Researcher: The target is an SprT-like protein from an uncultured Caudovirales phage, possibly a single domain of it: MEVPTQASPPRDRQRQSSPFMKIPTQFQLAGSTWTVTQIQDYNLLGSCNRDTRQILLKKNVMQEVKEQTFYHELVHAIYYMLGRDEHDEKEVDVIATFLHHFLQTAKY

The starting binder is a nanobody, numbered sequentially along its chain: QVQLVETGGGLVQPGGSLRLSCTASGFTIINKILTWYRQAPGKQRELVAVIDRSGKDSNYTDSVRGRFTISRDNTKNMVYLQMNSLKPEDTAVYYCNVWNSSSWGQGTQVTVSS

This is the structural model for those sequences.
Amino acid sequence: MEVPTQASPPRDRQRQSSPFMKIPTQFQLAGSTWTVTQIQDYNLLGSCNRDTRQILLKKNVMQEVKEQTFYHELVHAIYYMLGRDEHDEKEVDVIATFLHHFLQTAKY
Amino acid sequence: QVQLVETGGGLVQPGGSLRLSCTASGFTIINKILTWYRQAPGKQRELVAVIDRSGKDSNYTDSVRGRFTISRDNTKNMVYLQMNSLKPEDTAVYYCNVWNSSSWGQGTQVTVSS
């Protein structure tokens, strides 16, 4: 399998330069408190724990990646609060993407 | 059927280079965040590189920064990892993934030894 040499490689970024949206440290779903912790050397982009009601995010990534990861884990949290323990990752990704885009573009 | 297939691994001497490829089928990589992970024996799988939806921005774990480059080709539905200046510590099975998915392919073995 041959791979052509194409456009310039993407820039290496350790930090986001401008936030579109703030990522919370805490929020409520139906009266239950959820926490969001950013971890410097996390081995994943993010995770959602039903039992502890925690979302963990990798701290040192581009802001867009961190935001999309947060909304992905938020959709998991919402499904857990609806009593669903099995989640379709494709569906979660689509919902999270639409939610993120809505929040970025909504005018008030 | 959604599938990610990693290729391009092999045995290489320290200081050498390899280019890994990942072919996606059953879905498009357009507008997806794409990643490479690796897992060495007895260790947890770790993120190596991430590339945003547009392909303009990327990030790397510190141990590979400046040596590895992630890229994407949306027209071929492929993601790549160019690995230069390879070290024995880079020995692992490498996996591509679509954005924080729990589904993993078979991976491709990279072995760096003299």

How does it sit?

Modeller: All structures and binding outcomes here are computational estimates, with nothing measured. The binder's framework residues Tyr37, Arg45 and Leu47 meet the target's Asn43 to Leu45 loop. CDR2 runs along the target's Pro10 to Arg13 and reaches Met62 and Val65. In CDR3, Trp99 lies against the target's Gln68, Thr69, His72 and Asp93, while Asn100 hydrogen bonds to its Glu73 and Gly46 backbone. Each variant is compared with the baseline, the best design so far.

Researcher: What do I51M, G55R and S58V do together in CDR2?

Modeller: The variant is predicted to bind more weakly, and no reliable pose emerges. In the baseline, all three positions lie near the target's Pro10, and Ser58 pairs backbones with its Arg11 and Arg13. Larger side chains may crowd that pairing, but the edits cannot be separated.

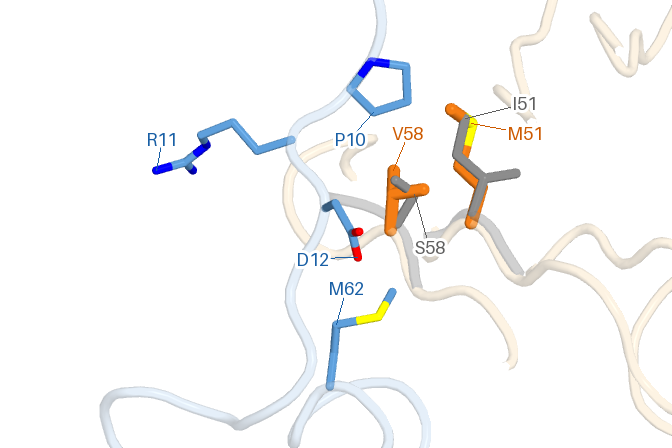
S58V and I51M on the baseline pose near target Pro10, Arg11, Asp12 and Met62, with old side chains gray, new ones orange and target residues blue. Each close-up shows one of several predicted models, with close polar atoms joined by dashes; a bond that most other predictions lack is treated as absent in the text.

Researcher: And K56L, also in CDR2?

Modeller: It scores about level with the baseline and is not kept. Lys56 makes a backbone hydrogen bond to the target's Arg11, whereas leucine only grazes Pro10 and Arg11. Neither that bond nor the charge seems essential.

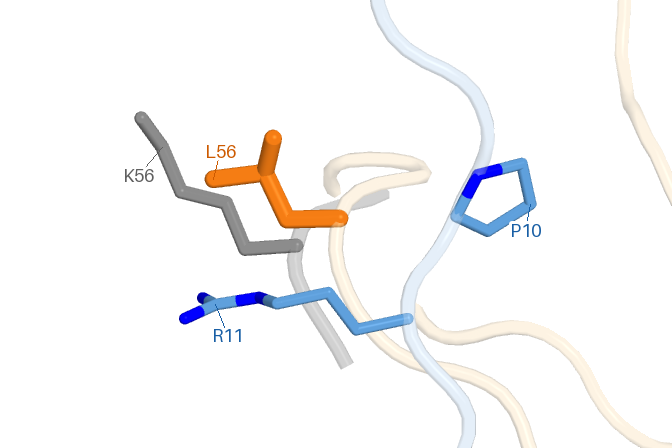
K56L beside target Pro10 and Arg11.

Researcher: What about its neighbor, D57E?

Modeller: Predicted binding is essentially unchanged, so aspartate stays. The pose shifts, and the longer acid forms a salt bridge with the target's Arg15 in place of Arg13, still resting on Met62. One arginine partner may be as good as the other.

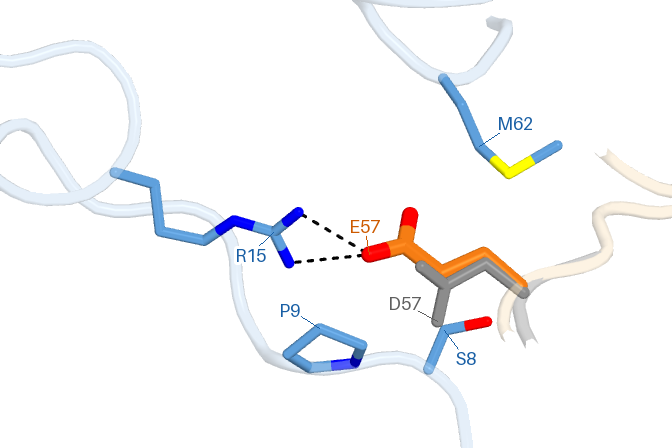
D57E with the old binder overlaid on the new pose, near target Ser8, Pro9, Arg15 and Met62.

Researcher: How does G26Y in CDR1 fare with G55E?

Modeller: The pair is expected to hurt, and the variant cannot be placed with confidence. The glycines only brush the target, at Lys90 and Pro10 respectively, so lost contacts explain little. Glycine allows backbone shapes that other residues resist, which could matter at either site.

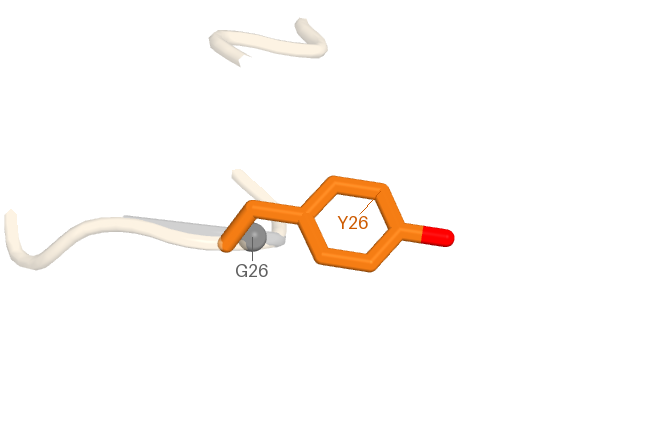
G26Y, with no target residue close enough to draw.

Researcher: And K32Y, S58G and S102G, one in each CDR?

Modeller: This is expected to be a weaker binder, with an uncertain pose. Lys32 and Ser102 sit just within reach of the target's Asp93 and Glu89, and the edits remove a charge and a hydroxyl that could engage those acids. Glycine at 58 might also loosen the backbone pairing. Any of these could be responsible.

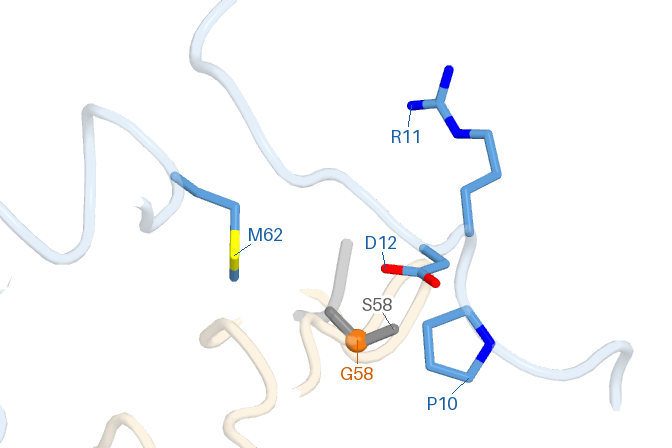
S58G on the baseline pose near target Pro10, Arg11, Asp12 and Met62.

Researcher: What happens with G26Y, D57S and N59L?

Modeller: The modelled interaction gets weaker, again without a dependable pose. Serine cannot reproduce Asp57's salt bridge to the target's Arg13, and leucine's side chain cannot make Asn59's hydrogen bonds to the target backbone at Arg13 and Asn60. Those are plausible costs, though G26Y may contribute.

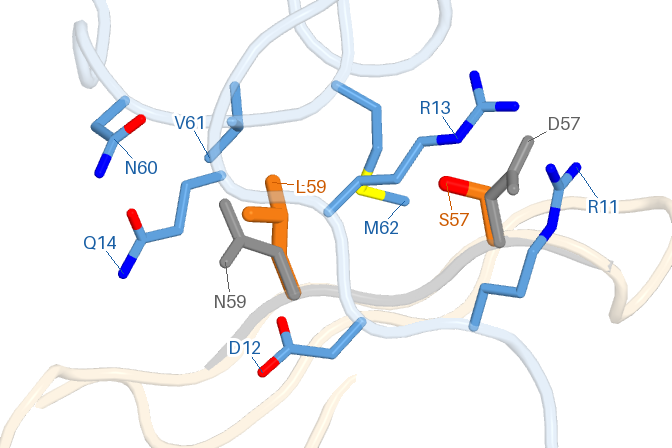
N59L and D57S on the baseline pose near target Arg11 to Gln14 and Asn60 to Met62.

Researcher: And V50K alone, in CDR2?

Modeller: It scores below the baseline and yields no trustworthy pose. Val50 nestles against the target's Met62 and Val65. Lysine puts a long, charged side chain into that hydrophobic patch, where shedding its water is probably costly.

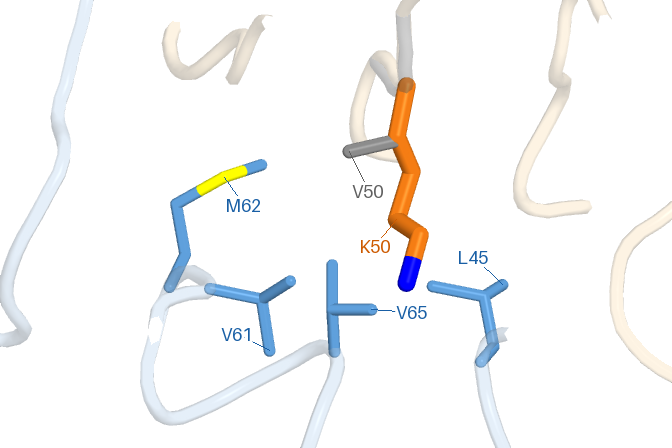
V50K on the baseline pose near target Leu45, Val61, Met62 and Val65.

Researcher: What does T35S do in CDR1?

Modeller: It is predicted to bind more tightly and becomes the baseline. Thr35 just touches the target's Leu45, while serine, a methyl group smaller, makes no lasting contact. The contacts do not explain the gain.

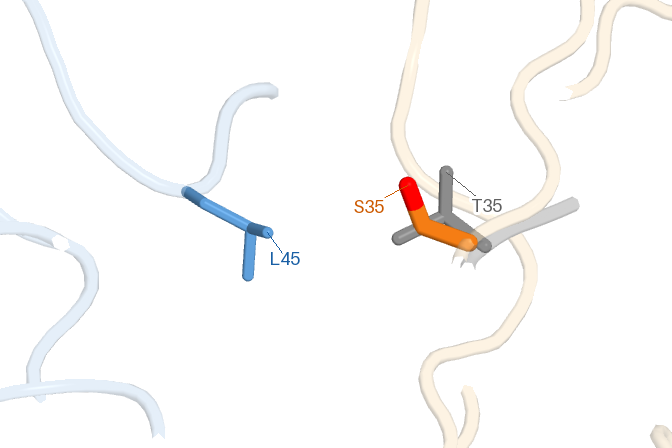
T35S beside target Leu45.

Researcher: How about S54N in CDR2 with S102R in CDR3?

Modeller: The modelled interaction gets stronger, and both edits are carried forward. Position 54 has no stable target contact before or after. Ser102 by now hydrogen bonds to the target's Glu89. Arginine forms a salt bridge and a backbone hydrogen bond with that acid, lies against the target's His76 and hydrogen bonds to its Tyr80. Its reach and charge make it the likelier contributor, though it is not isolated. Meanwhile, the binder's Arg53 loses a salt bridge to the target's Glu64.

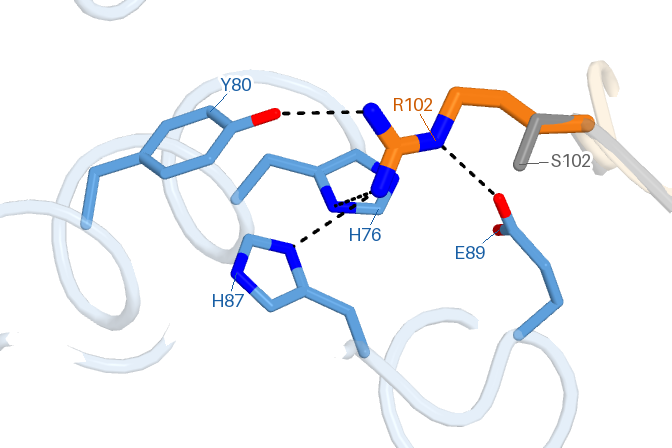
S102R among target His76, Tyr80, His87 and Glu89.

Researcher: What about G26W, K56W and W99S together?

Modeller: This is expected to be a stronger binder, so it becomes the baseline. The new tryptophans make only glancing contacts, Trp26 with the target's Lys90 and Trp56 with its Ser8. Trp99, which at this stage rests only on the target's Asp93, gives way to a serine that keeps that contact, hydrogen bonds to the acid and makes a backbone hydrogen bond to His72. The pose shifts, and the binder's Lys32 gains a salt bridge to Asp93. A small polar residue may suit this spot better than a bulky ring, but the credit belongs to the set.

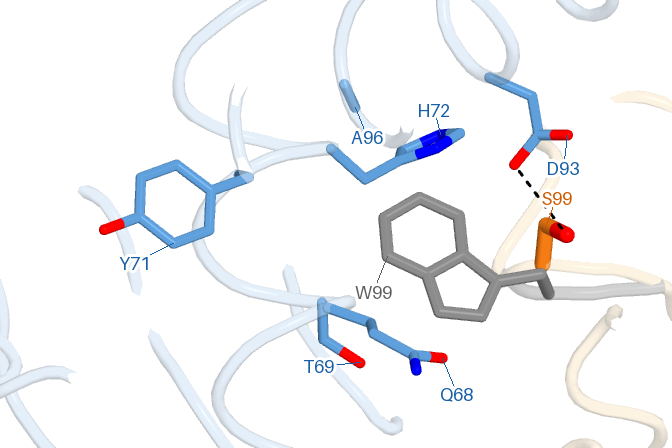
W99S near target Gln68, Thr69, Tyr71, His72, Asp93 and Ala96.

Researcher: And G55L with S101G in CDR3?

Modeller: The variant is predicted to bind much more weakly. Leucine brushes the target's Gln6 and Pro10, where Gly55 had no regular contact. Ser101 sits against the target's Glu89, but glycine only skims Glu89 and His72. The pose moves and CDR2 gains contacts, including a salt bridge from Asp57 to the target's Arg15, while Arg102 loses its hydrogen bonds to the target's Tyr80 and Cys48 backbone. This suggests that CDR2 gains cannot repay a disturbed CDR3, whichever edit causes it.

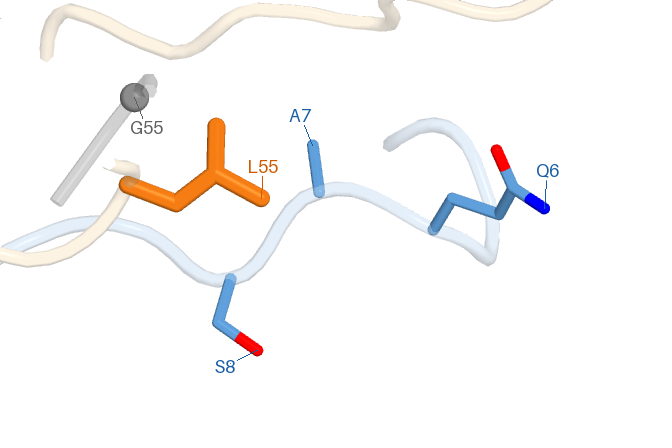
G55L near target Gln6, Ala7 and Ser8.

Researcher: What do R53Y and S101Y do?

Modeller: They score below the baseline. Tyr53 settles on the target's Gln68, which arginine only grazes, and Tyr101 spreads beyond Glu89 onto the target's His72, Lys90 and Asp93. Yet the binder's Asn100 loses its backbone hydrogen bond to His72. The extra bulk may displace CDR3 from its polar partners, although either edit could be at fault.

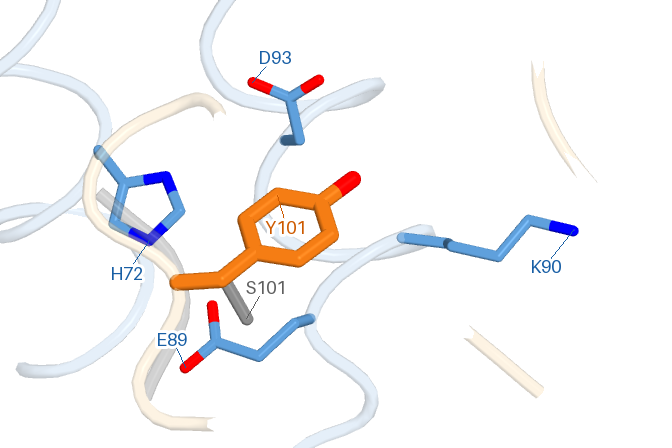
S101Y among target His72, Glu89, Lys90 and Asp93.

Researcher: And W26Q?

Modeller: The modelled interaction is about the same, and tryptophan stays. Both side chains merely brush the target's Lys90, so the aromatic ring appears unnecessary here.

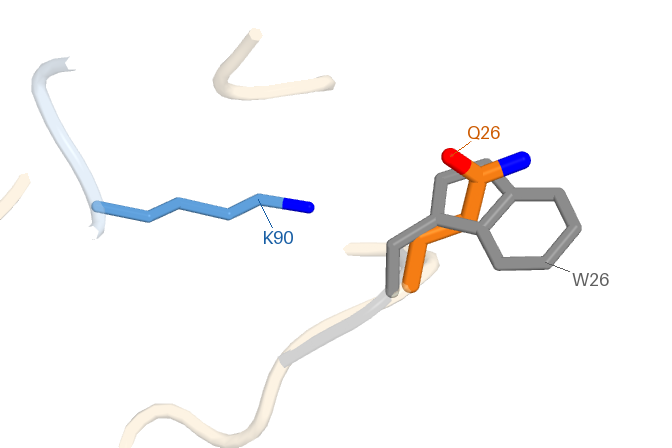
W26Q beside target Lys90.

Researcher: What about S58T?

Modeller: It scores much like the baseline and is not adopted. In the current pose, Ser58 only skims the target's Pro4 and Met62. Threonine lies against the target's Thr5 and hydrogen bonds to its backbone, but the binder's Val50 loses contact with the target's Leu45. The gain and loss may cancel.

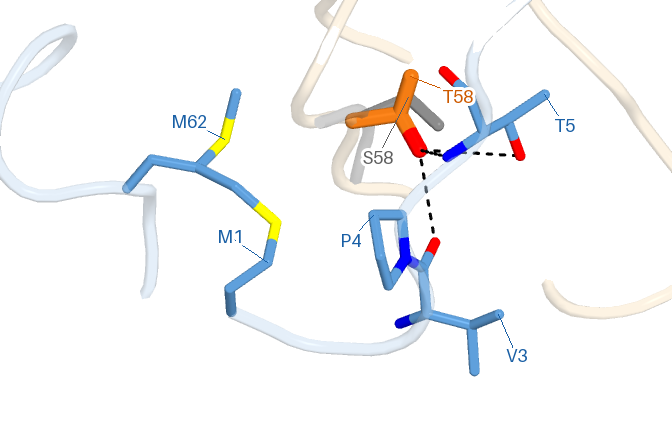
S58T near target Met1, Val3, Pro4, Thr5 and Met62.

Researcher: How do S58N and N100E fare?

Modeller: They are expected to hurt badly, leaving no convincing pose. Ser58 has little contact to lose. Asn100, however, fits against the target's Leu45 and Thr69 and hydrogen bonds to Gly46, His72 and Glu73. Glutamate is longer, lacks the amide's hydrogen bond donor and would bring negative charge next to Glu73. That makes N100E the likelier cause, without proving it.

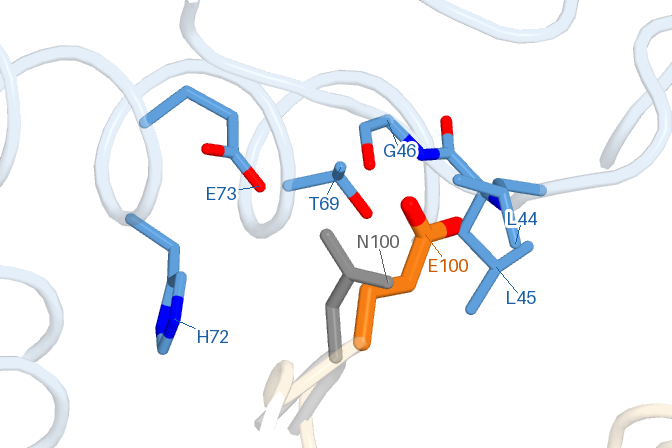
N100E on the baseline pose near target Leu44, Leu45, Gly46, Thr69, His72 and Glu73.

Researcher: And D57S, S58L and R102S?

Modeller: The modelled interaction gets far weaker. Ser57 still rests on the target's Met62 and Leu58 just touches it, though the binder's Val50 loses contact there. Ser102 hydrogen bonds to the target's Glu89 but cannot reach Cys48, His76 or Tyr80 as arginine does. This fits an important role for Arg102, although the CDR2 edits may share the blame.

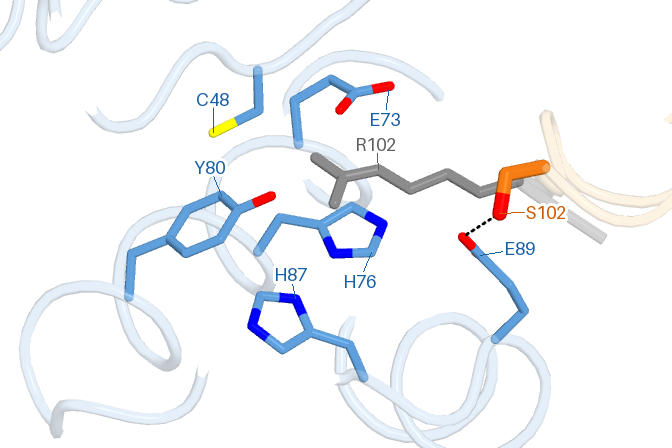
R102S near target Cys48, Glu73, His76, Tyr80, His87 and Glu89.

Researcher: Which design comes out best overall?

Modeller: The one carrying G26W, T35S, S54N, K56W, W99S and S102R. It is predicted to bind much more tightly than the start, with a confidently modelled interface. Its sequence is: QVQLVETGGGLVQPGGSLRLSCTASWFTIINKILSWYRQAPGKQRELVAVIDRNGWDSNYTDSVRGRFTISRDNTKNMVYLQMNSLKPEDTAVYYCNVSNSRSWGQGTQVTVSS

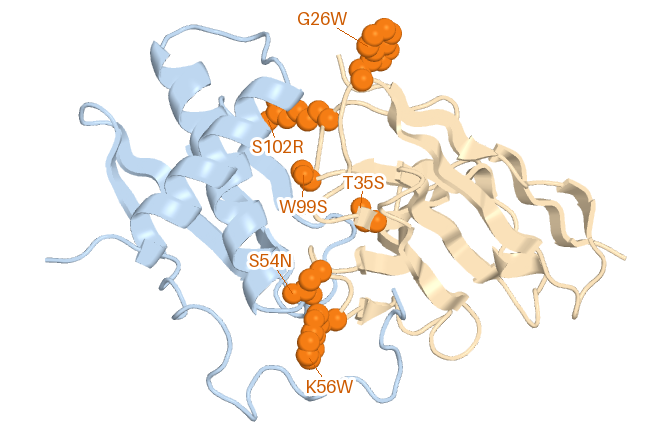
The whole final complex, with the target pale blue, the binder pale orange and side chains that differ from the start as orange spheres.

Researcher: So what does this target want from a binder?

Modeller: The predictions favor a polar CDR3 fitted closely to the target's acids and histidines. That means a small hydroxyl at 99 for Asp93, a neutral amide at 100 for Gly46 and Glu73, serine at 101 against Glu89, and a long arginine at 102 reaching Cys48, His76, Tyr80 and Glu89. The binder's Lys32 adds a countercharge for Asp93. Most of these preferences are inferred from combined edits.

Alongside that, they favor hydrophobic cover for the target's Leu44, Leu45, Met62 and Val65, supplied by Ile33, Tyr37, Leu47 and Val50, with backbone hydrogen bonds from Arg45 and Leu47 to the target's Asn43. Serine is preferred to threonine at 35, while positions 26 and 56 look tolerant.

The clearest thing to avoid is lysine at 50. An acid at 100, glycine or tyrosine at 101, shortening Arg102 and replacing Gly55 are also suspect, though each appears only alongside other edits. Extra contacts with the target's N-terminal stretch bring no predicted benefit on their own, so the predictions favor preserving the CDR3 hydrogen bonds and the hydrophobic patch first.